Student: The target is a carrier domain-containing protein from Ereboglobus, possibly just one domain of it: MSPQQPDTNPSEKLSRYEPEVREAYARYCETGDVDAVQIVIIAMVREHLPKPSDAPITDEQKLVEDLGYDSLAVAEVVFAIEDTFGLRIETSEIMQISTVGSLKEFIAKKLGPKNE

The starting nanobody, numbered sequentially along its chain, is: QVQLQESGGGLVQAGGSLRLSCAASGSTSNIDEMGWYRQAPGKEREFVATISRGGSTKYADSVKGRFTISRDNAKNTVYLQMNSLKPEDTAVYYCAVALLVDEEDKTFAVYWGQGTQVTVSS

Folding the sequences together gives this model.
């Protein structure tokens, strides 16, 4: 279970996204559904594409070389994820992220089970 | 390895203008993009504008037509010309720089300035 952000309505945080994405975020907030996090991450990656596209986004795609991200656009999507999920991601961690898959794995690790 | 110093903030009347500057120093040989972000009290930090090494620009919808980003690659300095300022532009403005760290994998280190306050009064 992730900490709730104080004073923030989860459905309002993603108001510009499609209802399916907002519902996935709400499921994560209510139940800790990690698969729902992946839905939100993919939507955020798509929202930050330099050219809008409906093409499938796969884990093997490189953010810069395949999806066309500029260097600060990578930071922007990471920043949006930080804000959405209440995470803190360091410069040394951002420079490890090159693919959609590595982004998803990194966020899942940051949000991972509290019990170990 | 990179230090960023913002300047040019201050208090200005609505309708006025300000020009922000951010100079990068240190290990600056691989700077790629430079940009500006802002954070108003009680709000999350938001994108304002970015500029590539080649001069390609992007702007948030809320500032298009009023703000202009530019850079001087020889000085490793990025500027934000802010015109027609509104009270809603009141925020701490942060500069950001992406430094290329792995050419093969295209990964970047991102550095942030400490911010400069912009206050727009009615």

Tutor: All structures and binding effects here come from computed predictions, not laboratory measurements.

Student: What happens if the binder's glutamate 33 goes to lysine and phenylalanine 108 to tyrosine?

Tutor: Predicted affinity is lower. Glu33, in CDR1, hydrogen-bonds to the backbone of the target's Ser71 and Leu72, while Phe108, in CDR3, rests against Ser71. Lysine might seem a better neighbour for the target's acidic Asp70, but it cannot accept hydrogen bonds as glutamate does. That may matter, though this candidate has no reliable pose to check.

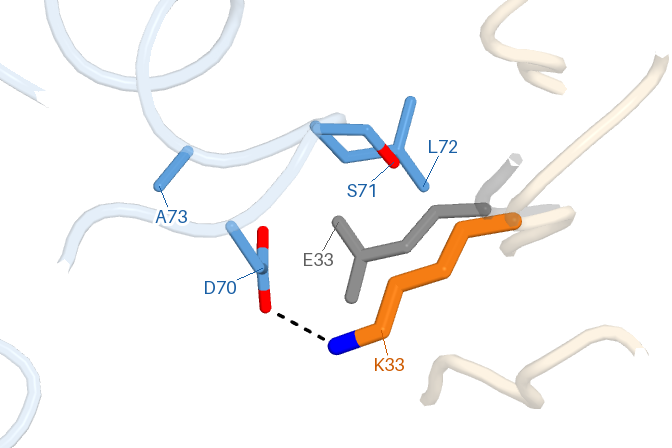
Glutamate 33 to lysine near target Asp70, Ser71 and Leu72, with the old side chain gray, the new orange and target residues blue. Only one of the repeated predictions is pictured each time, with dashes for its possible hydrogen bonds; a bond that most other predictions lack is treated as absent in the text.

Student: What about alanine 98 to arginine with lysine 106 to arginine, both in CDR3?

Tutor: This candidate comes out far behind in the prediction. Ala98 sits against the target's Ser71 and Leu72, and Lys106 lies along its Val64 and Glu65. The new arrangement is uncertain, but a long, charged arginine could be hard to fit where alanine's methyl group suffices.

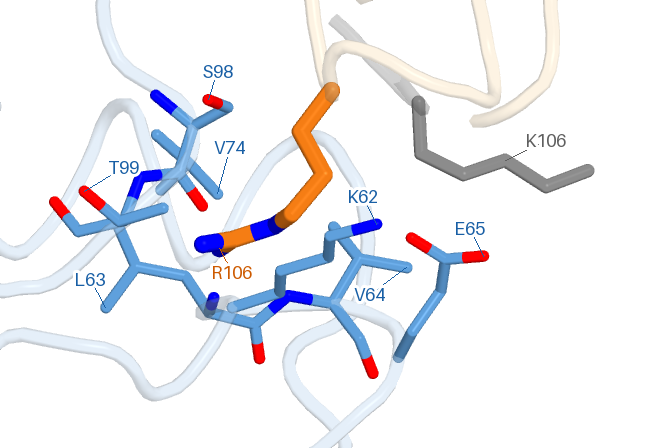
Lysine 106 to arginine, overlaid on the earlier pose, near target Val64 and Glu65.

Student: And lysine 106 to glycine with threonine 107 to isoleucine?

Tutor: The modelled interaction gets much weaker. The binder's Thr107 touches the target's Met95 and Ser98 and hydrogen-bonds to the Met95 backbone. Isoleucine lacks its hydroxyl, and glycine removes the side chain that meets Val64 and Glu65. Without a dependable pose, either could be responsible.

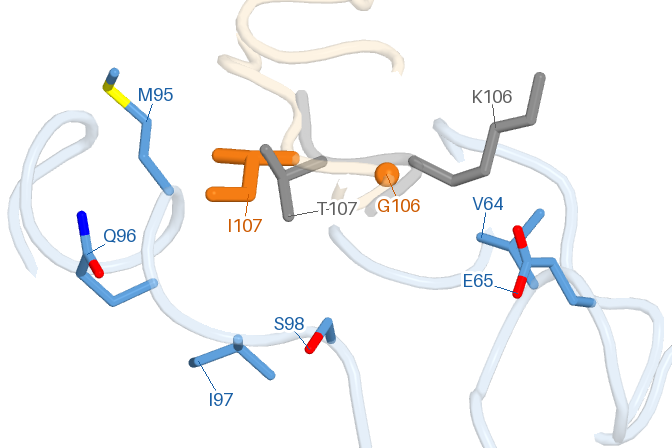
Threonine 107 to isoleucine and lysine 106 to glycine near target Val64, Glu65, Met95 and Ser98.

Student: How does threonine 50 to aspartate fare with threonine 107 to leucine?

Tutor: It underperforms badly in silico, and its placement is unresolved. Thr50, in CDR2, touches the target's Leu72, a hydrophobic neighbour that probably suits a charge poorly. Leucine also removes the hydroxyl at binder position 107.

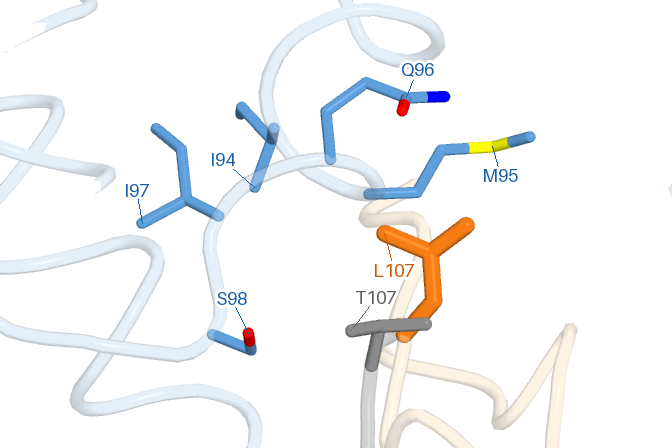
Threonine 107 to leucine, overlaid on the earlier pose, near target Met95, Gln96 and Ser98.

Student: Suppose aspartate 105 goes to glutamate and lysine 106 to phenylalanine.

Tutor: The candidate is predicted to bind more weakly. Asp105, in CDR3, only grazes the target's Glu65 and Ser98. Phenylalanine at 106 could suit the target's Val64 but removes a positive charge near Glu65. No trustworthy pose shows which effect matters.

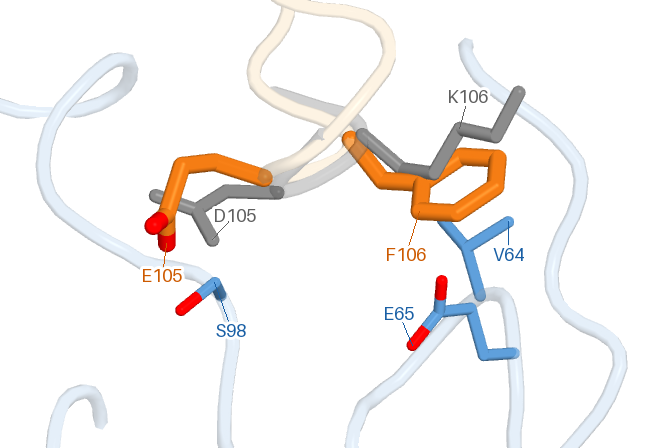
Lysine 106 to phenylalanine and aspartate 105 to glutamate near target Val64, Glu65 and Ser98.

Student: What about glutamate 33 to valine with phenylalanine 108 to tyrosine?

Tutor: Predicted affinity is far lower, with no settled pose. Valine removes the like charge beside the target's Asp70, but its side chain cannot hydrogen-bond to the backbone of Ser71 and Leu72. Tyr108 is present again, so the blame cannot be separated.

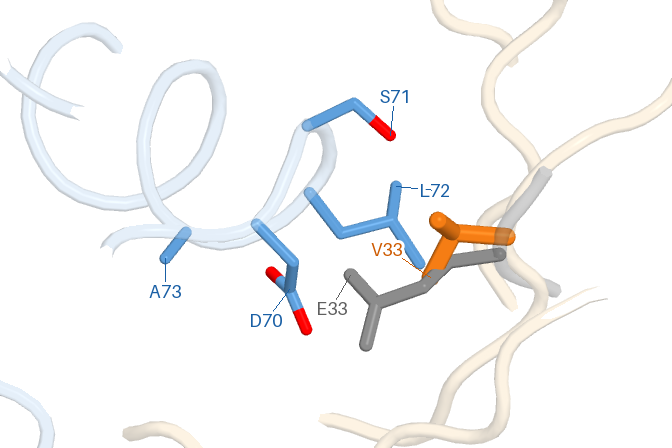
Glutamate 33 to valine near target Asp70, Ser71 and Leu72.

Student: And glutamate 33 to leucine with valine 101 to tyrosine?

Tutor: That falls far behind in the prediction. Val101, in CDR3, touches the target's Met95, and tyrosine needs more room. The pose is unreliable, but every replacement of Glu33 so far removes its carboxylate, suggesting that its hydrogen bonds outweigh any repulsion from Asp70.

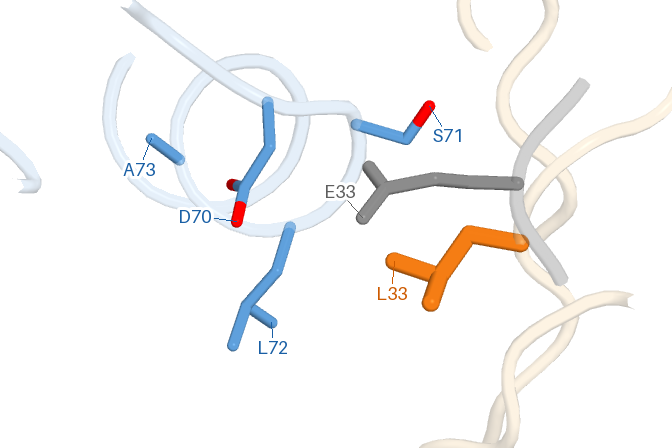
Glutamate 33 to leucine near target Asp70, Ser71 and Leu72.

Student: What do aspartate 105 to tyrosine and phenylalanine 108 to leucine do?

Tutor: They make the modelled interaction much weaker. A marginal contact at 105 becomes bulky, and the binder loses the ring resting on the target's Ser71. Leucine may cover that spot less well, though the geometry is too uncertain to tell.

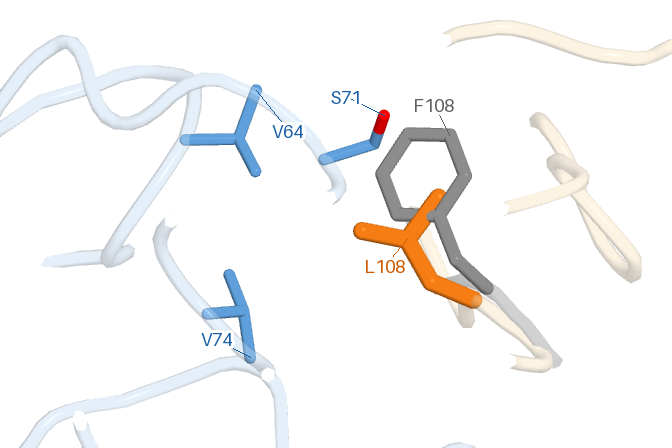
Phenylalanine 108 to leucine, overlaid on the earlier pose, near target Val64, Ser71 and Val74.

Student: How about threonine 50 to tyrosine with valine 110 to asparagine?

Tutor: This candidate strongly underperforms in silico and has no credible pose. Val110, in CDR3, contacts the target's Ala75 and hydrogen-bonds through its backbone to Thr91. Polar asparagine may suit Ala75 poorly, while tyrosine at 50 could crowd the target's Leu72.

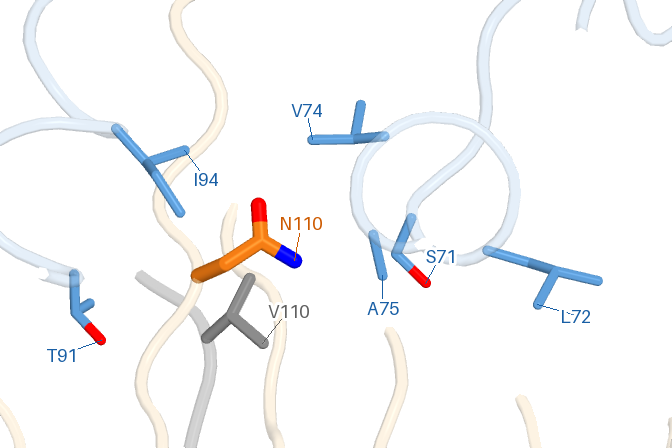
Valine 110 to asparagine near target Ala75 and Thr91.

Student: And glycine 54 to aspartate with valine 110 to phenylalanine?

Tutor: The candidate is predicted to bind more tightly and becomes the current lead, with both substitutions. Phe110 keeps the Ala75 contact and the backbone bond to Thr91, and now reaches the target's Ser71, Leu72, Val74 and Ile94. The binder's framework Trp112 also meets the target's Phe79. Position 54, in CDR2, has no consistent target contact before or after, so broader hydrophobic coverage by the ring is the likelier explanation, although it is not isolated.

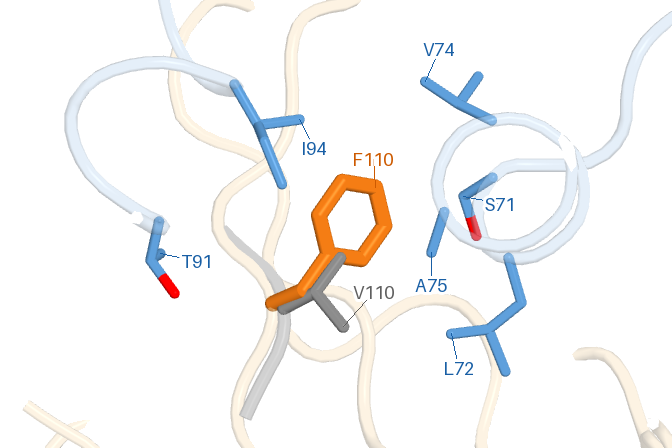
Valine 110 to phenylalanine near target Ser71, Leu72, Val74, Ala75 and Ile94.

Student: From that lead, what about lysine 106 to glycine and phenylalanine 110 to tyrosine?

Tutor: This comes out ahead in the prediction, and both substitutions carry forward. Tyr110 still covers Ser71, Leu72, Val74 and Ala75, and adds a hydrogen bond to the Ser71 backbone. It trades Ile94 and Thr91 for the target's Met95, with which it pairs backbone to backbone. Gly106 gives up lysine's contacts and only brushes the target, but its flexibility may help the loop settle.

Elsewhere, binder Tyr37 gains contact with Phe79, Arg45 with Asp83 and Thr107 with Gln96. Binder Val101 leaves Met95, and Glu33 loses its Asp70 contact and a hydrogen bond to Ser71. With so much shifting, neither substitution gets sole credit.

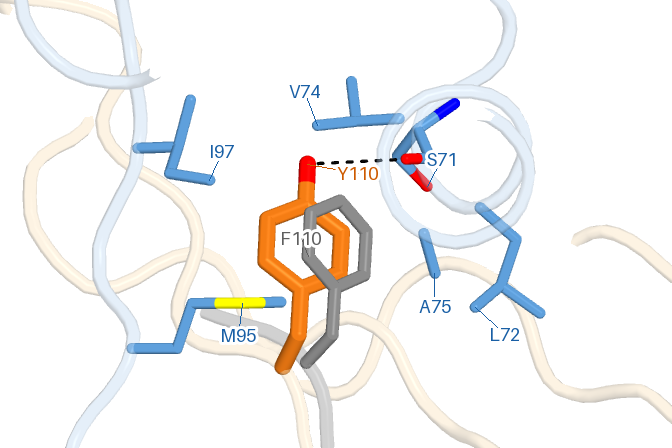
Phenylalanine 110 to tyrosine, with the old binder overlaid on the new pose, near target Ser71, Val74, Ala75 and Met95.

Student: What happens with aspartate 32 to glutamate and valine 97 to aspartate?

Tutor: Predicted affinity drops far below that of the current lead. Asp32, in CDR1, hydrogen-bonds to the target's Ser71, and a longer side chain might miss it. Binder Val97, in CDR3, just skims Leu72, where a charge may be unwelcome. These remain guesses, since the pose is undetermined.

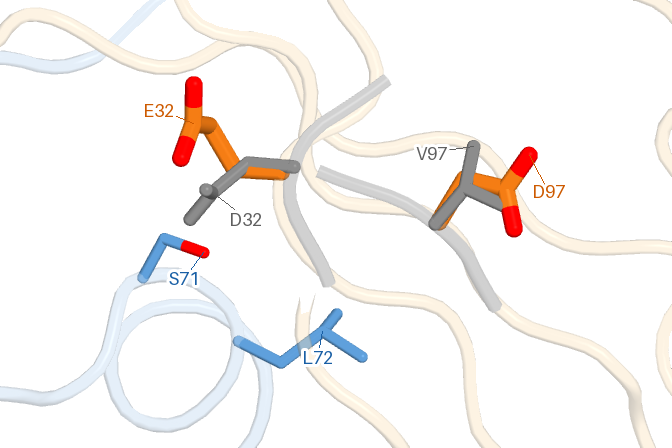
Aspartate 32 to glutamate and valine 97 to aspartate, overlaid on the earlier pose, near target Ser71 and Leu72.

Student: And valine 101 to leucine with tyrosine 110 to glutamine?

Tutor: The modelled interaction gets much weaker. Gln110 still hydrogen-bonds to the Ser71 backbone, but the ring's hydrophobic contacts and the pairing with Met95 vanish. Leu101 makes no lasting contact where valine grazed the target's Gln96, and binder Tyr37 leaves Phe79. The hydrogen bond apparently cannot stand in for the ring.

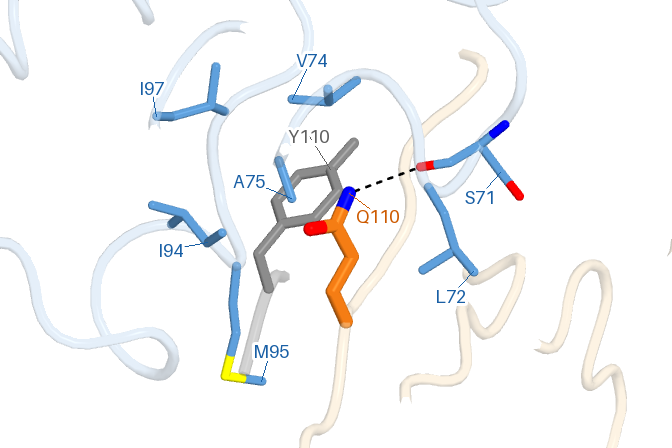
Tyrosine 110 to glutamine near target Ser71, Leu72, Val74, Ala75 and Met95.

Student: How does threonine 107 to isoleucine fare with tyrosine 110 to phenylalanine?

Tutor: It lands far behind the current lead in the prediction. Ile107 touches the target's Met95 instead of Gln96. Phe110 loses the Ser71 hydrogen bond and returns from Met95 to Ile94 and Thr91, while binder Phe108 loses its backbone pairing with the target's Ile97. A new salt bridge from binder Asp105 to Lys62 does not make up the difference. I suspect that losing the alignment of CDR3 with the target's strand is costly.

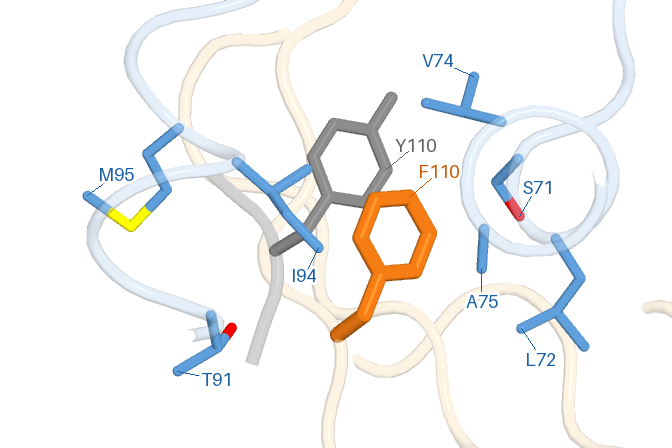
Tyrosine 110 to phenylalanine near target Ser71, Thr91, Ile94 and Met95.

Student: What about aspartate 105 to alanine with tyrosine 110 to arginine?

Tutor: That candidate is predicted to bind far more weakly, and cannot be placed with confidence. Asp105 only brushes the target's Lys62 and Ser98. The likelier problem is a charge replacing the ring among the target's hydrophobic Leu72, Val74, Ala75 and Met95.

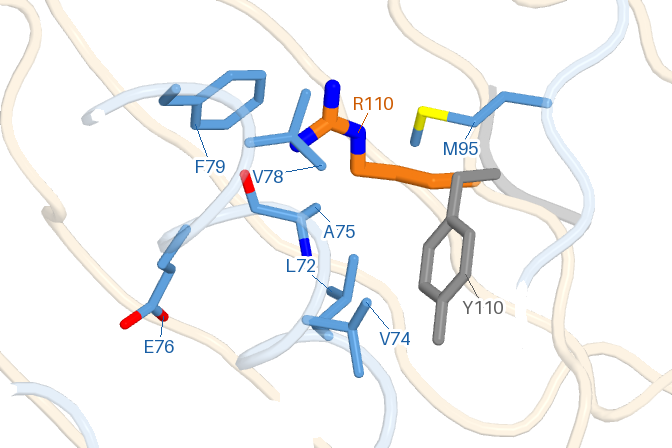
Tyrosine 110 to arginine, overlaid on the earlier pose, near target Leu72, Val74, Ala75 and Met95.

Student: And phenylalanine 108 to tyrosine with tyrosine 110 to phenylalanine?

Tutor: This outperforms the current lead in silico, and both substitutions are kept. Tyr108 retains the contacts with the target's Val64 and Ser71 and the backbone pairing with Ile97. Phe110 gives up Ser71 but keeps Leu72, Val74, Ala75 and the Met95 pairing. A like-charge approach between binder Arg45 and target Arg88 disappears, though the contacts do not clearly explain the gain. Both substitutions also appear in losing candidates, so their context seems to matter.

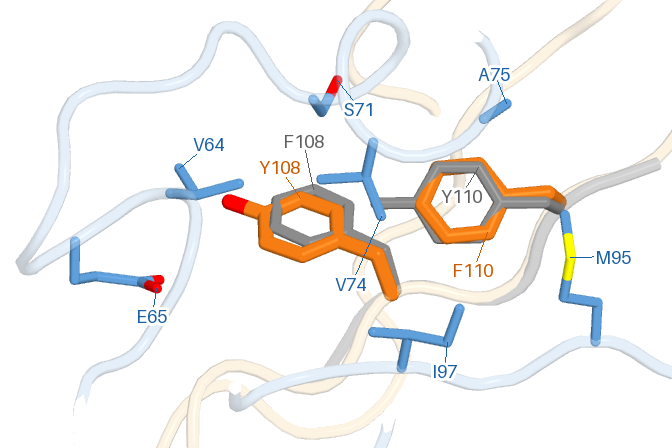
Tyrosine 110 to phenylalanine and phenylalanine 108 to tyrosine near target Val64, Ser71, Met95 and Ile97.

Student: Which design is best overall?

Tutor: That one, with a confidently modelled interface and much higher predicted affinity than the start. It carries Asp54, Gly106, Tyr108 and Phe110: QVQLQESGGGLVQAGGSLRLSCAASGSTSNIDEMGWYRQAPGKEREFVATISRDGSTKYADSVKGRFTISRDNAKNTVYLQMNSLKPEDTAVYYCAVALLVDEEDGTYAFYWGQGTQVTVSS

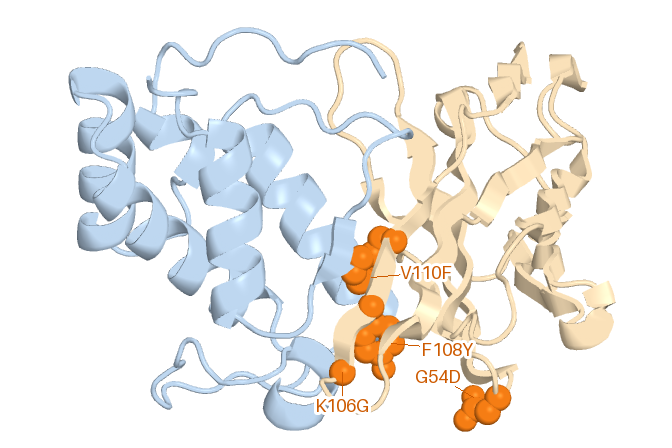
The final complex, with the target pale blue, the binder pale orange and side chains that differ from the start as orange spheres.

Student: What does this target want from a binder?

Tutor: The predictions favor an aromatic ring at binder position 110, covering the target's helical Leu72, Val74 and Ala75 and its Met95. They also favor keeping a ring at 108 against Val64 and Ser71, with the backbones of 108 and 110 paired to the target's strand at Ile97 and Met95. Nearby, glycine is accepted at 106, and threonine at 107 fares better than candidates with hydrophobic replacements.

Around the target's Ser71 and Leu72, the best design keeps Asp32 and Glu33 for hydrogen bonds and small side chains at 50 and 98. Its framework Tyr37, Arg45, Phe47 and Trp112 cover the target around Glu76 and Phe79, while Arg45 and Lys58 form salt bridges with Glu82 and Asp70, respectively.

The predictions argue against removing the carboxylate at 33, putting bulk or charge at 50 or 98, or using a nonaromatic polar residue at 110. Because every substitution comes paired with another, these preferences remain inferences.